Single changes in a minibinder against an archaeal YokE-like PH domain

The target is a YokE-like PH domain-containing protein from Archaea.

Target sequence: MVKKDYKKICDEIAAISPYIRFVGVIGESGDLLAYRRRDDLVPLLNAKNTQYQFSHIAIKTDLEGFFDKNLGEIEFVWEERKKVQTISFAIKKERVWISIDKKVIRSEMLRIIDSCLPIVKKYS

Starting binder sequence: MSEEEEDRQYRRNARGLRKWGLAQVAAIAQTAAEESGEEEAEANARYVQSLVDKVESIYGRFMNHPGQDVRA

Here is the predicted structure of the unmutated complex.
Amino acid sequence: MVKKDYKKICDEIAAISPYIRFVGVIGESGDLLAYRRRDDLVPLLNAKNTQYQFSHIAIKTDLEGFFDKNLGEIEFVWEERKKVQTISFAIKKERVWISIDKKVIRSEMLRIIDSCLPIVKKYS
Amino acid sequence: MSEEEEDRQYRRNARGLRKWGLAQVAAIAQTAAEESGEEEAEANARYVQSLVDKVESIYGRFMNHPGQDVRA
């Protein structure tokens, strides 16, 4: 995936739902390569904790790869938290991390995931 | 929280992330050793070292480059 594609994937994913709060492309080292954020929202994480989340994701992704030869690679991860929902996808060495309003019901979460998969595959 | 307190928390988080990551690598190393024989020991050691190197690299980047002023 080339550098100019990072912002494009953020914009394409952000367009799937008005309830998407944040889309970020996270590099292999946990660095944020591109993002799209809703301007009207109060962030849930400050800048330092945002970077901490991404660094944690980068390490966890590498460690989870231990199981890939037996289980296959992770296609996506969905987390339901008390204040937010998140989805992440693998694209080569990068990850896309998506923050979504807590109020979104699970059927809509599945629609968002299904809409993301062809976008992710296009850039994989 | 003051900027000084935030910086201390950030560095504490970086050290904690490294400690957590290395603990996970140690668990993976034990599993790999239990699932393979001594003939695979060199390959397992190289793999485990690659995971250690990745944890240390991410830690170094996190500690020295706090990233953009981006808030999720």
């Amino acid at each position: 995936m080339v550098k100019k594609d990072y912002k494009k994937i953020c914009d394409e994913i952000a367009a799937i739902s008005p309830y998407i709060r944040f889309v970020g492309v996270i590099g292999e080292s946990g660095d944020l390569l591109a993002y799209r954020r809703r301007d009207d929202l109060v962030p849930l994480l400050n800048a330092k904790n945002t970077q901490y989340q991404f660094s944690h994701i980068a390490i966890k992704t590498d460690l989870e790869g231990f199981f890939d030869k037996n289980l296959g690679e992770i296609e996506f991860v969905w987390e339901e938290r008390k204040k937010v929902q998140t989805i992440s996808f693998a694209i080569k060495k990068e990850r896309v991390w998506i923050s979504i309003d807590k109020k979104v019901i699970r059927s809509e979460m599945l629609r968002i995931i299904d809409s993301c998969l062809p976008i992710v595959k296009k850039y994989s | 929280m003051s900027e000084e307190e935030e910086d201390r928390q950030y560095r504490r988080n970086a050290r904690g992330l490294r400690k957590w990551g290395l603990a996970q690598v140690a668990a993976i190393a034990q599993t790999a050793a239990e699932e393979s024989g001594e003939e695979e020991a060199e390959a397992n050691a190289r793999y485990v070292q690659s995971l250690v190197d990745k944890v240390e690299s991410i830690y170094g980047r996190f500690m020295n480059h706090p990233g953009q002023d981006v808030r999720a």

Every structure and every shift in binding described here is a computed prediction, not a measurement.

The first variant carries Gly67→Pro, in the binder's C-terminal loop. Between it and the starting design, the better predicted binder is the variant. The glycine only grazes target Gln51, whereas the proline rests against both Gln51 and Lys48, although binder Phe62 gives up its own contact with Gln51. Proline adds a nonpolar ring and restricts the backbone, so it may both cover more target surface and lower the cost of ordering the loop. This variant becomes the current lead.

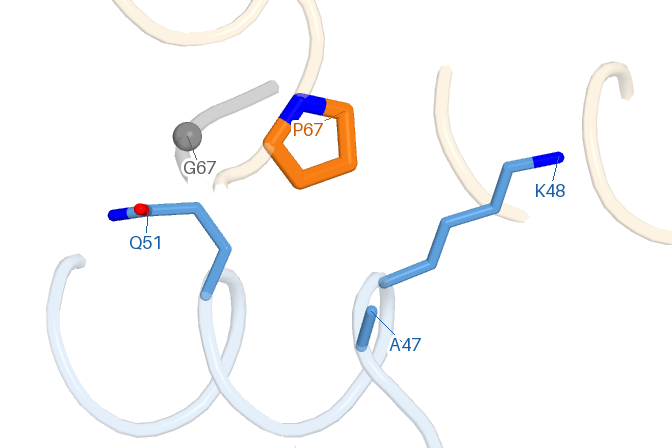
Gly67→Pro beside target Ala47, Lys48 and Gln51, with the old residue in gray, the new one in orange and the target's residues in blue. Dashes in these pictures mark polar contacts in a single prediction; the text goes by what most predictions agree on, which may be fewer bonds.

Were the binder to take on Ala72→Gly at its C-terminus, the expected result would be a loss of binding. The alanine sits against target Phe22 and Trp97, while its backbone hydrogen-bonds to Thr50 and to the backbone of Leu44. Glycine keeps only the bond to Thr50. The methyl group probably seats the end of the chain against the aromatic rings and helps hold the backbone in register, and Ala72 stays.

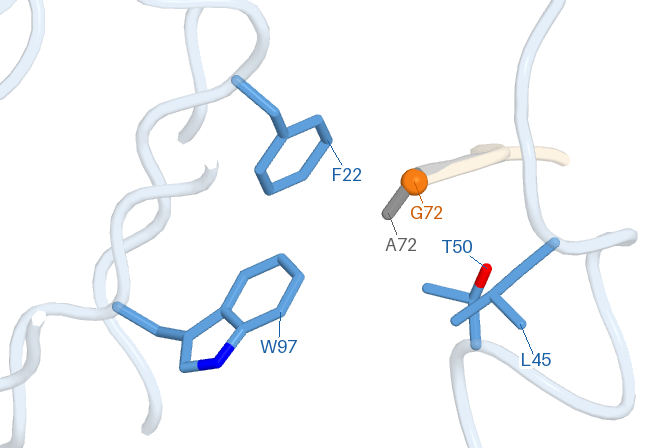
Ala72→Gly with target Phe22, Leu45, Thr50 and Trp97.

Relative to the current lead, Ile28→Ala in helix 1 makes the modelled interaction weaker. Isoleucine reaches a hydrophobic patch formed by target Leu63 and Phe66, but alanine does no more than brush Phe66. Binder Tyr47 picks up contact with Phe66, while the binder's loop loses hydrogen bonds to target Leu32 and Leu44. The simplest reading is that the patch needs more nonpolar surface than a methyl group offers.

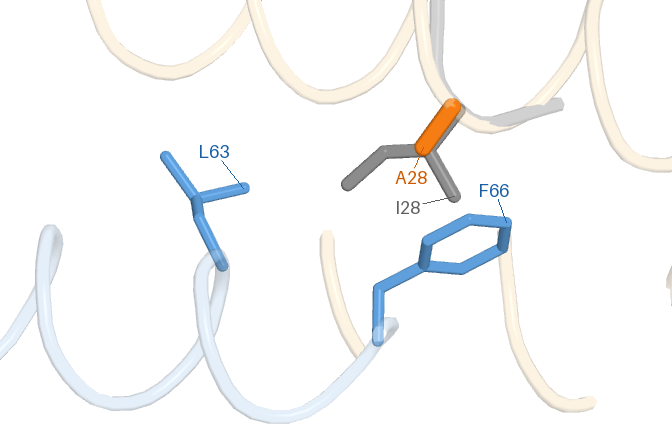
Ile28→Ala with target Leu63 and Phe66.

With Tyr10→Trp, earlier in helix 1, predicted engagement with the target fades. Tyrosine lies against target Lys48; tryptophan keeps that contact and extends to Gln51, and binder Tyr47 again meets target Phe66. These contacts do not explain the loss, but they show that touching more of the target is no guarantee of a better prediction. The current lead keeps its tyrosine.

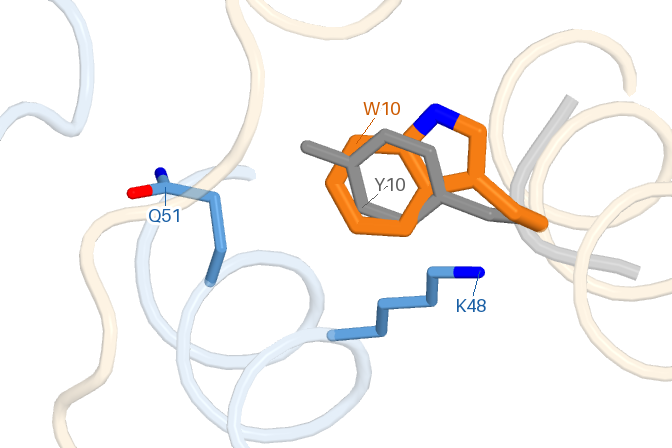
Tyr10→Trp with target Lys48 and Gln51.

The computed affinity of the Asn13→Phe variant sinks far below that of the current lead. Asn13, in helix 1, rests against target Tyr52. With phenylalanine there, the binder cannot be placed reliably on the target, so there are no new contacts to interpret. An aromatic ring might seem a natural partner for a tyrosine, but the space may only be large enough for a compact side chain.

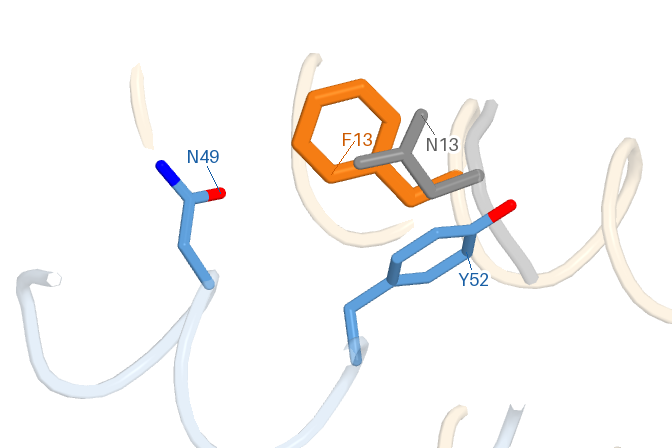
Asn13→Phe with target Asn49 and Tyr52.

Gln68→Arg, in the loop, is predicted to be neutral for binding. Glutamine hydrogen-bonds to the backbone of target Leu32, and arginine makes the same connection while also leaning on Tyr35. Both side chains are good hydrogen-bond donors, which may be why one can stand in for the other. The added contact and charge bring no evident benefit, and the change is not carried forward.

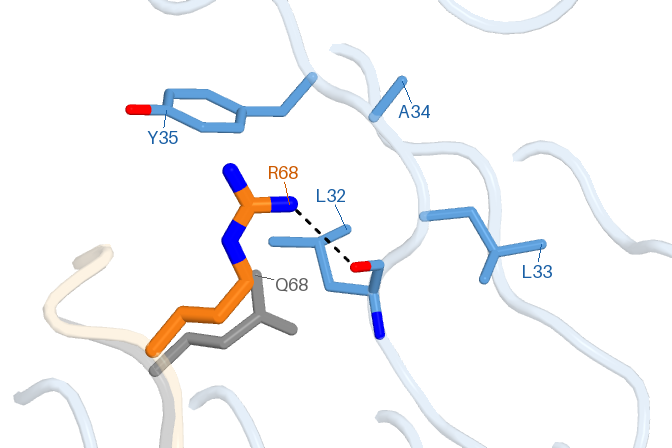
Gln68→Arg with target Leu32, Leu33, Ala34 and Tyr35.

Of the current lead and the Arg71→Gly variant, neither is predicted to be the better binder. This loop arginine lies along target Pro43, Asn46 and Ala47. Glycine gives up that packing, but its backbone hydrogen-bonds to target Arg37. Elsewhere, binder Arg61 forms a salt bridge with target Asp31, binder Ala72 adds a backbone bond with target Leu45, and binder Tyr47 touches target Phe66. Either these gains compensate or the arginine side chain contributes little. Arg71 is retained.

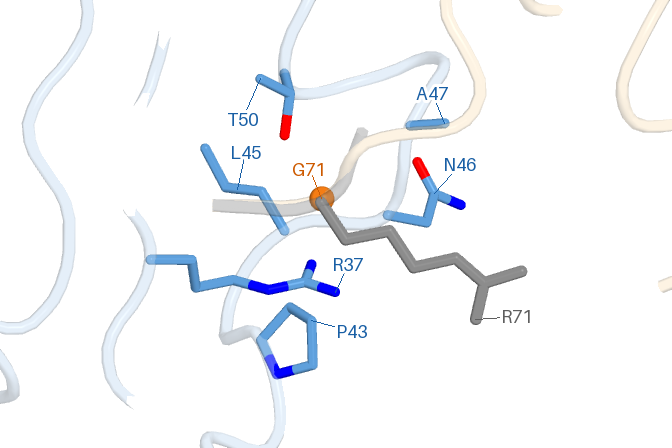
Arg71→Gly with target Arg37, Pro43, Asn46 and Ala47.

Putting Ile58→Tyr into helix 2 would be expected to cost binding. Isoleucine fits among target Ser29, Ser55, Ala58 and Ile59. Tyrosine loses Ser55, keeps the others, and hydrogen-bonds to Asp62 and the backbone of Glu28; binder Tyr47 and Leu51 also gain contact with target Phe66 and Leu63, respectively. The ring is plausibly too bulky for this spot, and hydrogen bonds that merely replace those made with water may not repay a poorer fit.

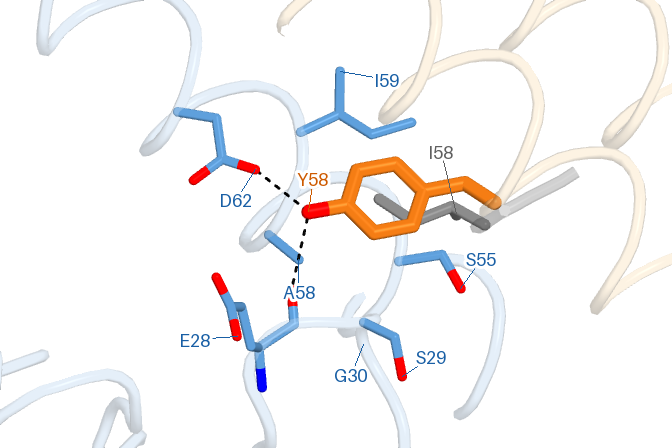
Binder Ile58→Tyr with target Glu28, Ser29, Ser55, Ala58, Ile59 and Asp62.

Compared with the current lead, Arg71→Lys makes the predicted interaction neither stronger nor weaker. Lysine preserves the positive charge and covers the same target residues, Pro43, Asn46 and Ala47. Binder Ala72 loses its backbone bond with target Leu44, while binder Glu6 meets target Lys48 and binder Tyr47 packs and hydrogen-bonds at target Phe66. Taken with the glycine result, this suggests a permissive position. The current lead is unchanged.

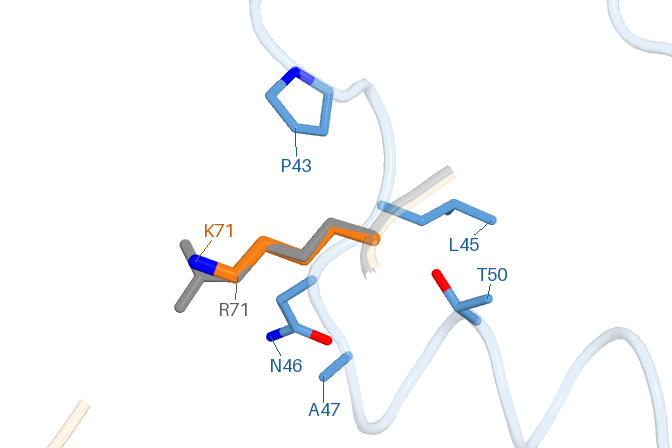
Arg71→Lys with target Pro43, Leu45, Asn46, Ala47 and Thr50.

With Val25→Phe in helix 1, modelled engagement falls away sharply. The valine is only just in contact with target Leu63, and the phenylalanine variant yields no trustworthy arrangement of the complex. A marginal contact need not mean there is a cavity to fill. The large ring could collide with the target or disturb the packing of the binder's own helices, though neither possibility can be checked without a reliable structure.

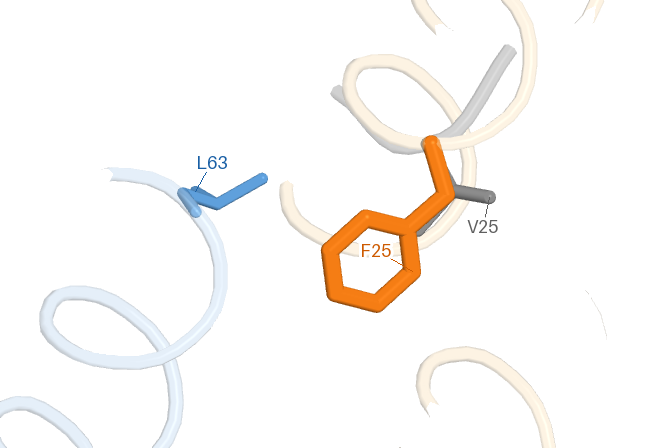
Val25→Phe with target Leu63.

The predicted affinity of the Val55→Phe variant drops below that of the current lead. Both side chains contact target Ile59 from helix 2, so the differences lie elsewhere. Binder Trp20, Ile28 and Thr31 lose their respective contacts with target Lys60, Leu63 and Phe66, while binder Glu6, Tyr47 and Ser57 gain ones with target Lys48, Phe66 and Ser29. The pattern suggests that the larger ring props part of helix 1 away from the target. Val55 stays.

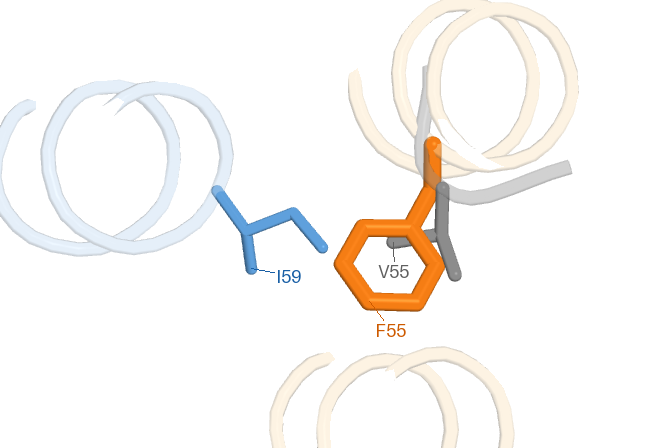
Val55→Phe with target Ile59.

Phe62→Met, near the end of helix 2, is predicted to be strongly favorable for binding. Methionine contacts target Tyr52 and Ser55, just as phenylalanine does in the current lead. The salt bridge from binder Arg61 to target Asp31 appears, along with binder Tyr47 against target Phe66 and the backbone bond from binder Ala72 to target Leu45. Those same gains accompany the neutral Arg71→Gly, however, so they are unlikely to account for so large an effect. More plausibly, a slender, flexible side chain fits where a rigid ring is cramped. The variant, carrying Pro67 and Met62, becomes the current lead.

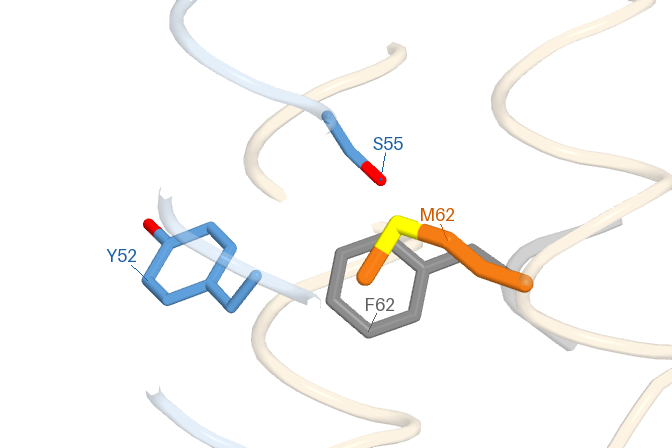
Phe62→Met with target Tyr52 and Ser55.

Arg71→Lys is now made on this background, and between the variant and the current lead, the prediction favors neither. Lysine again takes over the arginine's contacts with target Pro43, Asn46 and Ala47. Next door, the backbone of binder Ala72 trades its hydrogen bond with target Leu45 for one to target Arg21. Position 71 appears just as tolerant with Met62 present, and the arginine remains.

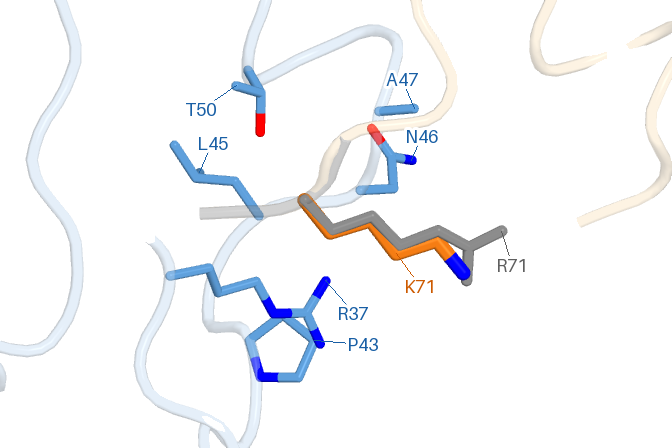
Arg71→Lys with target Arg37, Pro43, Leu45, Asn46 and Ala47.

Were the binder to adopt Ile58→Val in helix 2, the predicted result would be an improvement in binding. Valine, shorter by one carbon, keeps the contacts with target Ser29, Ser55 and Ile59 and releases target Ala58, which binder Lys54 now reaches. Together with the loss seen for tyrosine, this suggests a tight site where a small branched side chain lets the helix settle more comfortably. Val58 joins Pro67 and Met62 in the current lead.

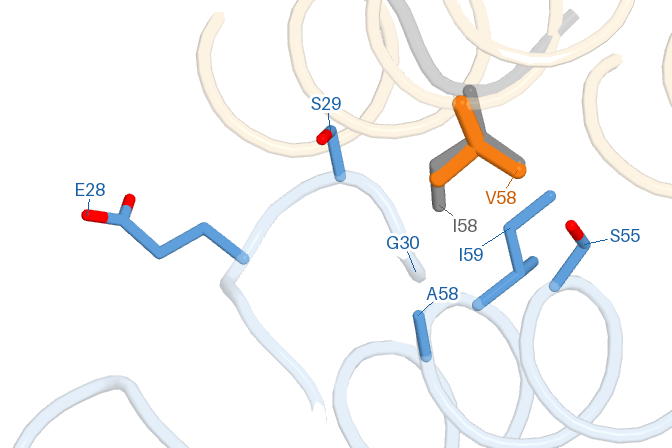
Binder Ile58→Val with target Ser29, Ser55, Ala58 and Ile59.

Against the current lead, Lys54→Tyr in helix 2 weakens the computed interaction. Lysine lies along target Glu28, Ala58 and Asp62, hydrogen-bonds to the Glu28 backbone and forms a salt bridge with Asp62. Tyrosine keeps the packing and the hydrogen bond, and adds Ile59 and a bond to the Ala58 backbone, but it cannot supply the salt bridge. Other contacts shift too: binder Trp20 moves from target Leu63 to Lys60, for example, and binder Leu51 leaves target Asp62. Losing a positive charge beside these acidic residues is the likeliest cost, and Lys54 is kept.

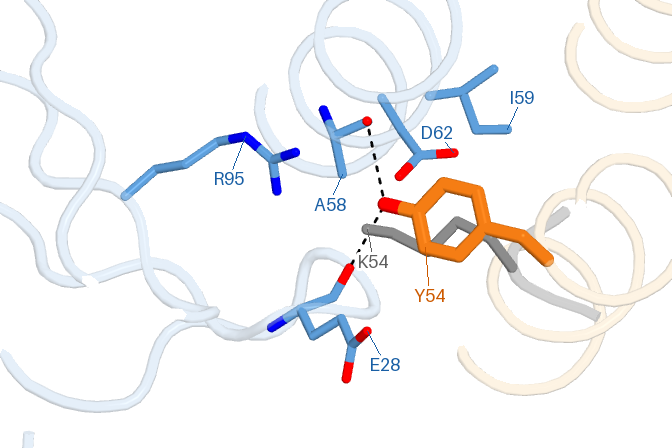
Lys54→Tyr with target Glu28, Ala58, Ile59, Asp62 and Arg95.

With Val70→Tyr in the loop, engagement with the target is expected to diminish. Valine nestles among Phe22, Leu32 and Tyr35 of the target. Tyrosine keeps Leu32 and Tyr35, reaches Thr50 and Phe54 and hydrogen-bonds to Gln51, but leaves Phe22. Despite small gains elsewhere, binder Gln68 loses its bond to target Leu32, and binder Arg71 comes close to the similarly charged target Arg37. The longer side chain seems to push the loop out of its preferred path, and the valine stays.

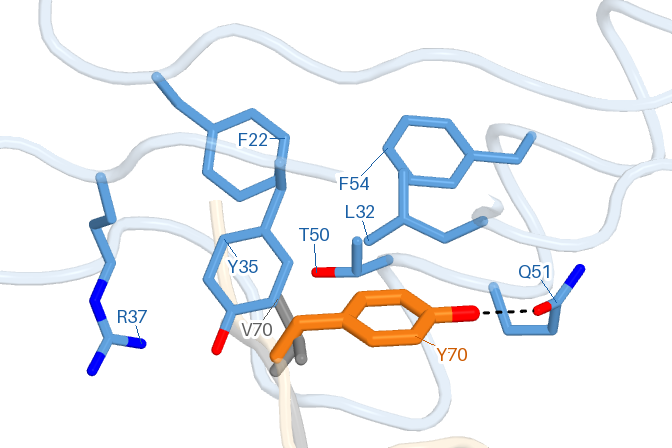
Val70→Tyr with target Phe22, Leu32, Tyr35, Arg37, Thr50, Gln51 and Phe54.

Leu17→Ile, in the middle of helix 1, is predicted to be unfavorable for binding. Both isomers touch target Tyr52, Ser55, His56 and Ile59. Binder Trp20 gains target Lys60 and binder Gln68 loses its hydrogen bond to target Leu32, but the contacts offer no clear explanation. Isoleucine branches closer to the backbone and favors a helix less than leucine does, so it may fit the same neighbors less well. The change is set aside.

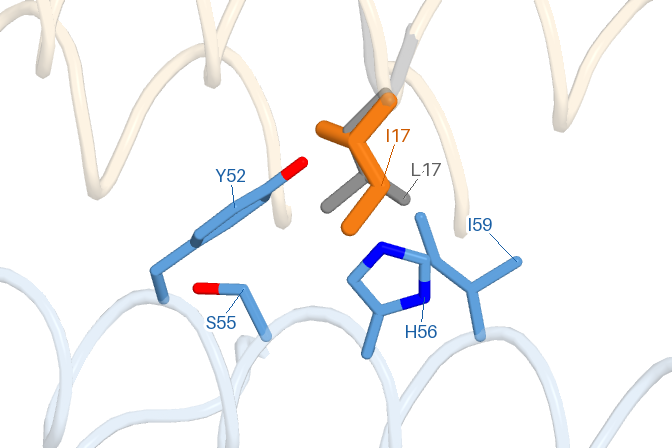
Leu17→Ile with target Tyr52, Ser55, His56 and Ile59.

The best design overall carries Ile58→Val + Phe62→Met + Gly67→Pro. It is predicted to bind far better than the starting design, and its interface is modelled with confidence.

Final binder sequence: MSEEEEDRQYRRNARGLRKWGLAQVAAIAQTAAEESGEEEAEANARYVQSLVDKVESVYGRMMNHPPQDVRA

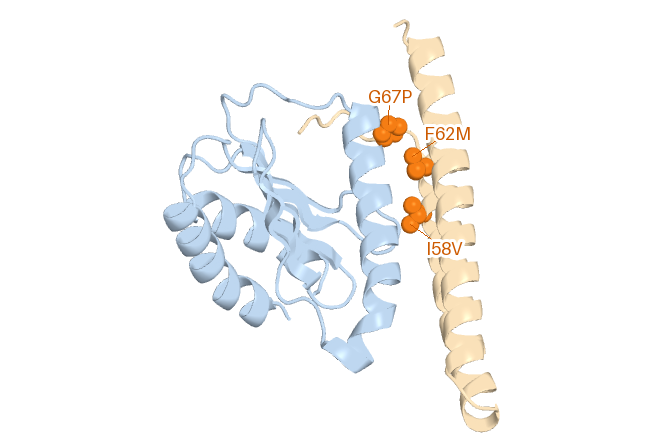
The whole final complex, with the target in pale blue, the binder in pale orange and the side chains that differ from the start as orange spheres.

What the predictions favor against this target is a close-fitting nonpolar face laid along its helical surface from Tyr52 to Phe66. On the binder, that means leucine at 17, a side chain with the reach of isoleucine at 28, small branched valines at 55 and 58, and a flexible methionine at 62, which gives the largest predicted gain. Beside this face they favor a positively charged lysine at 54, next to target Glu28 and Asp62, along with tyrosine over tryptophan at 10 and a compact asparagine at 13.

In the binder's C-terminal loop, the predictions favor proline at 67 against target Lys48 and Gln51, valine at 70 among target Phe22, Leu32 and Tyr35, and alanine at 72, with its methyl group against target Phe22 and Trp97 and its backbone bonded to the neighboring target loop. Position 68 accepts glutamine or arginine, and position 71 accepts arginine, lysine or glycine.

The main thing to avoid is added aromatic bulk, which lowers predicted binding wherever it is tried, at binder positions 10, 13, 25, 54, 55, 58 and 70, and most severely at 13 and 25. Cutting Ile28 back to alanine or Ala72 to glycine is also disfavored. The predictions reward side chains that match the available space more than ones that simply touch more of the target.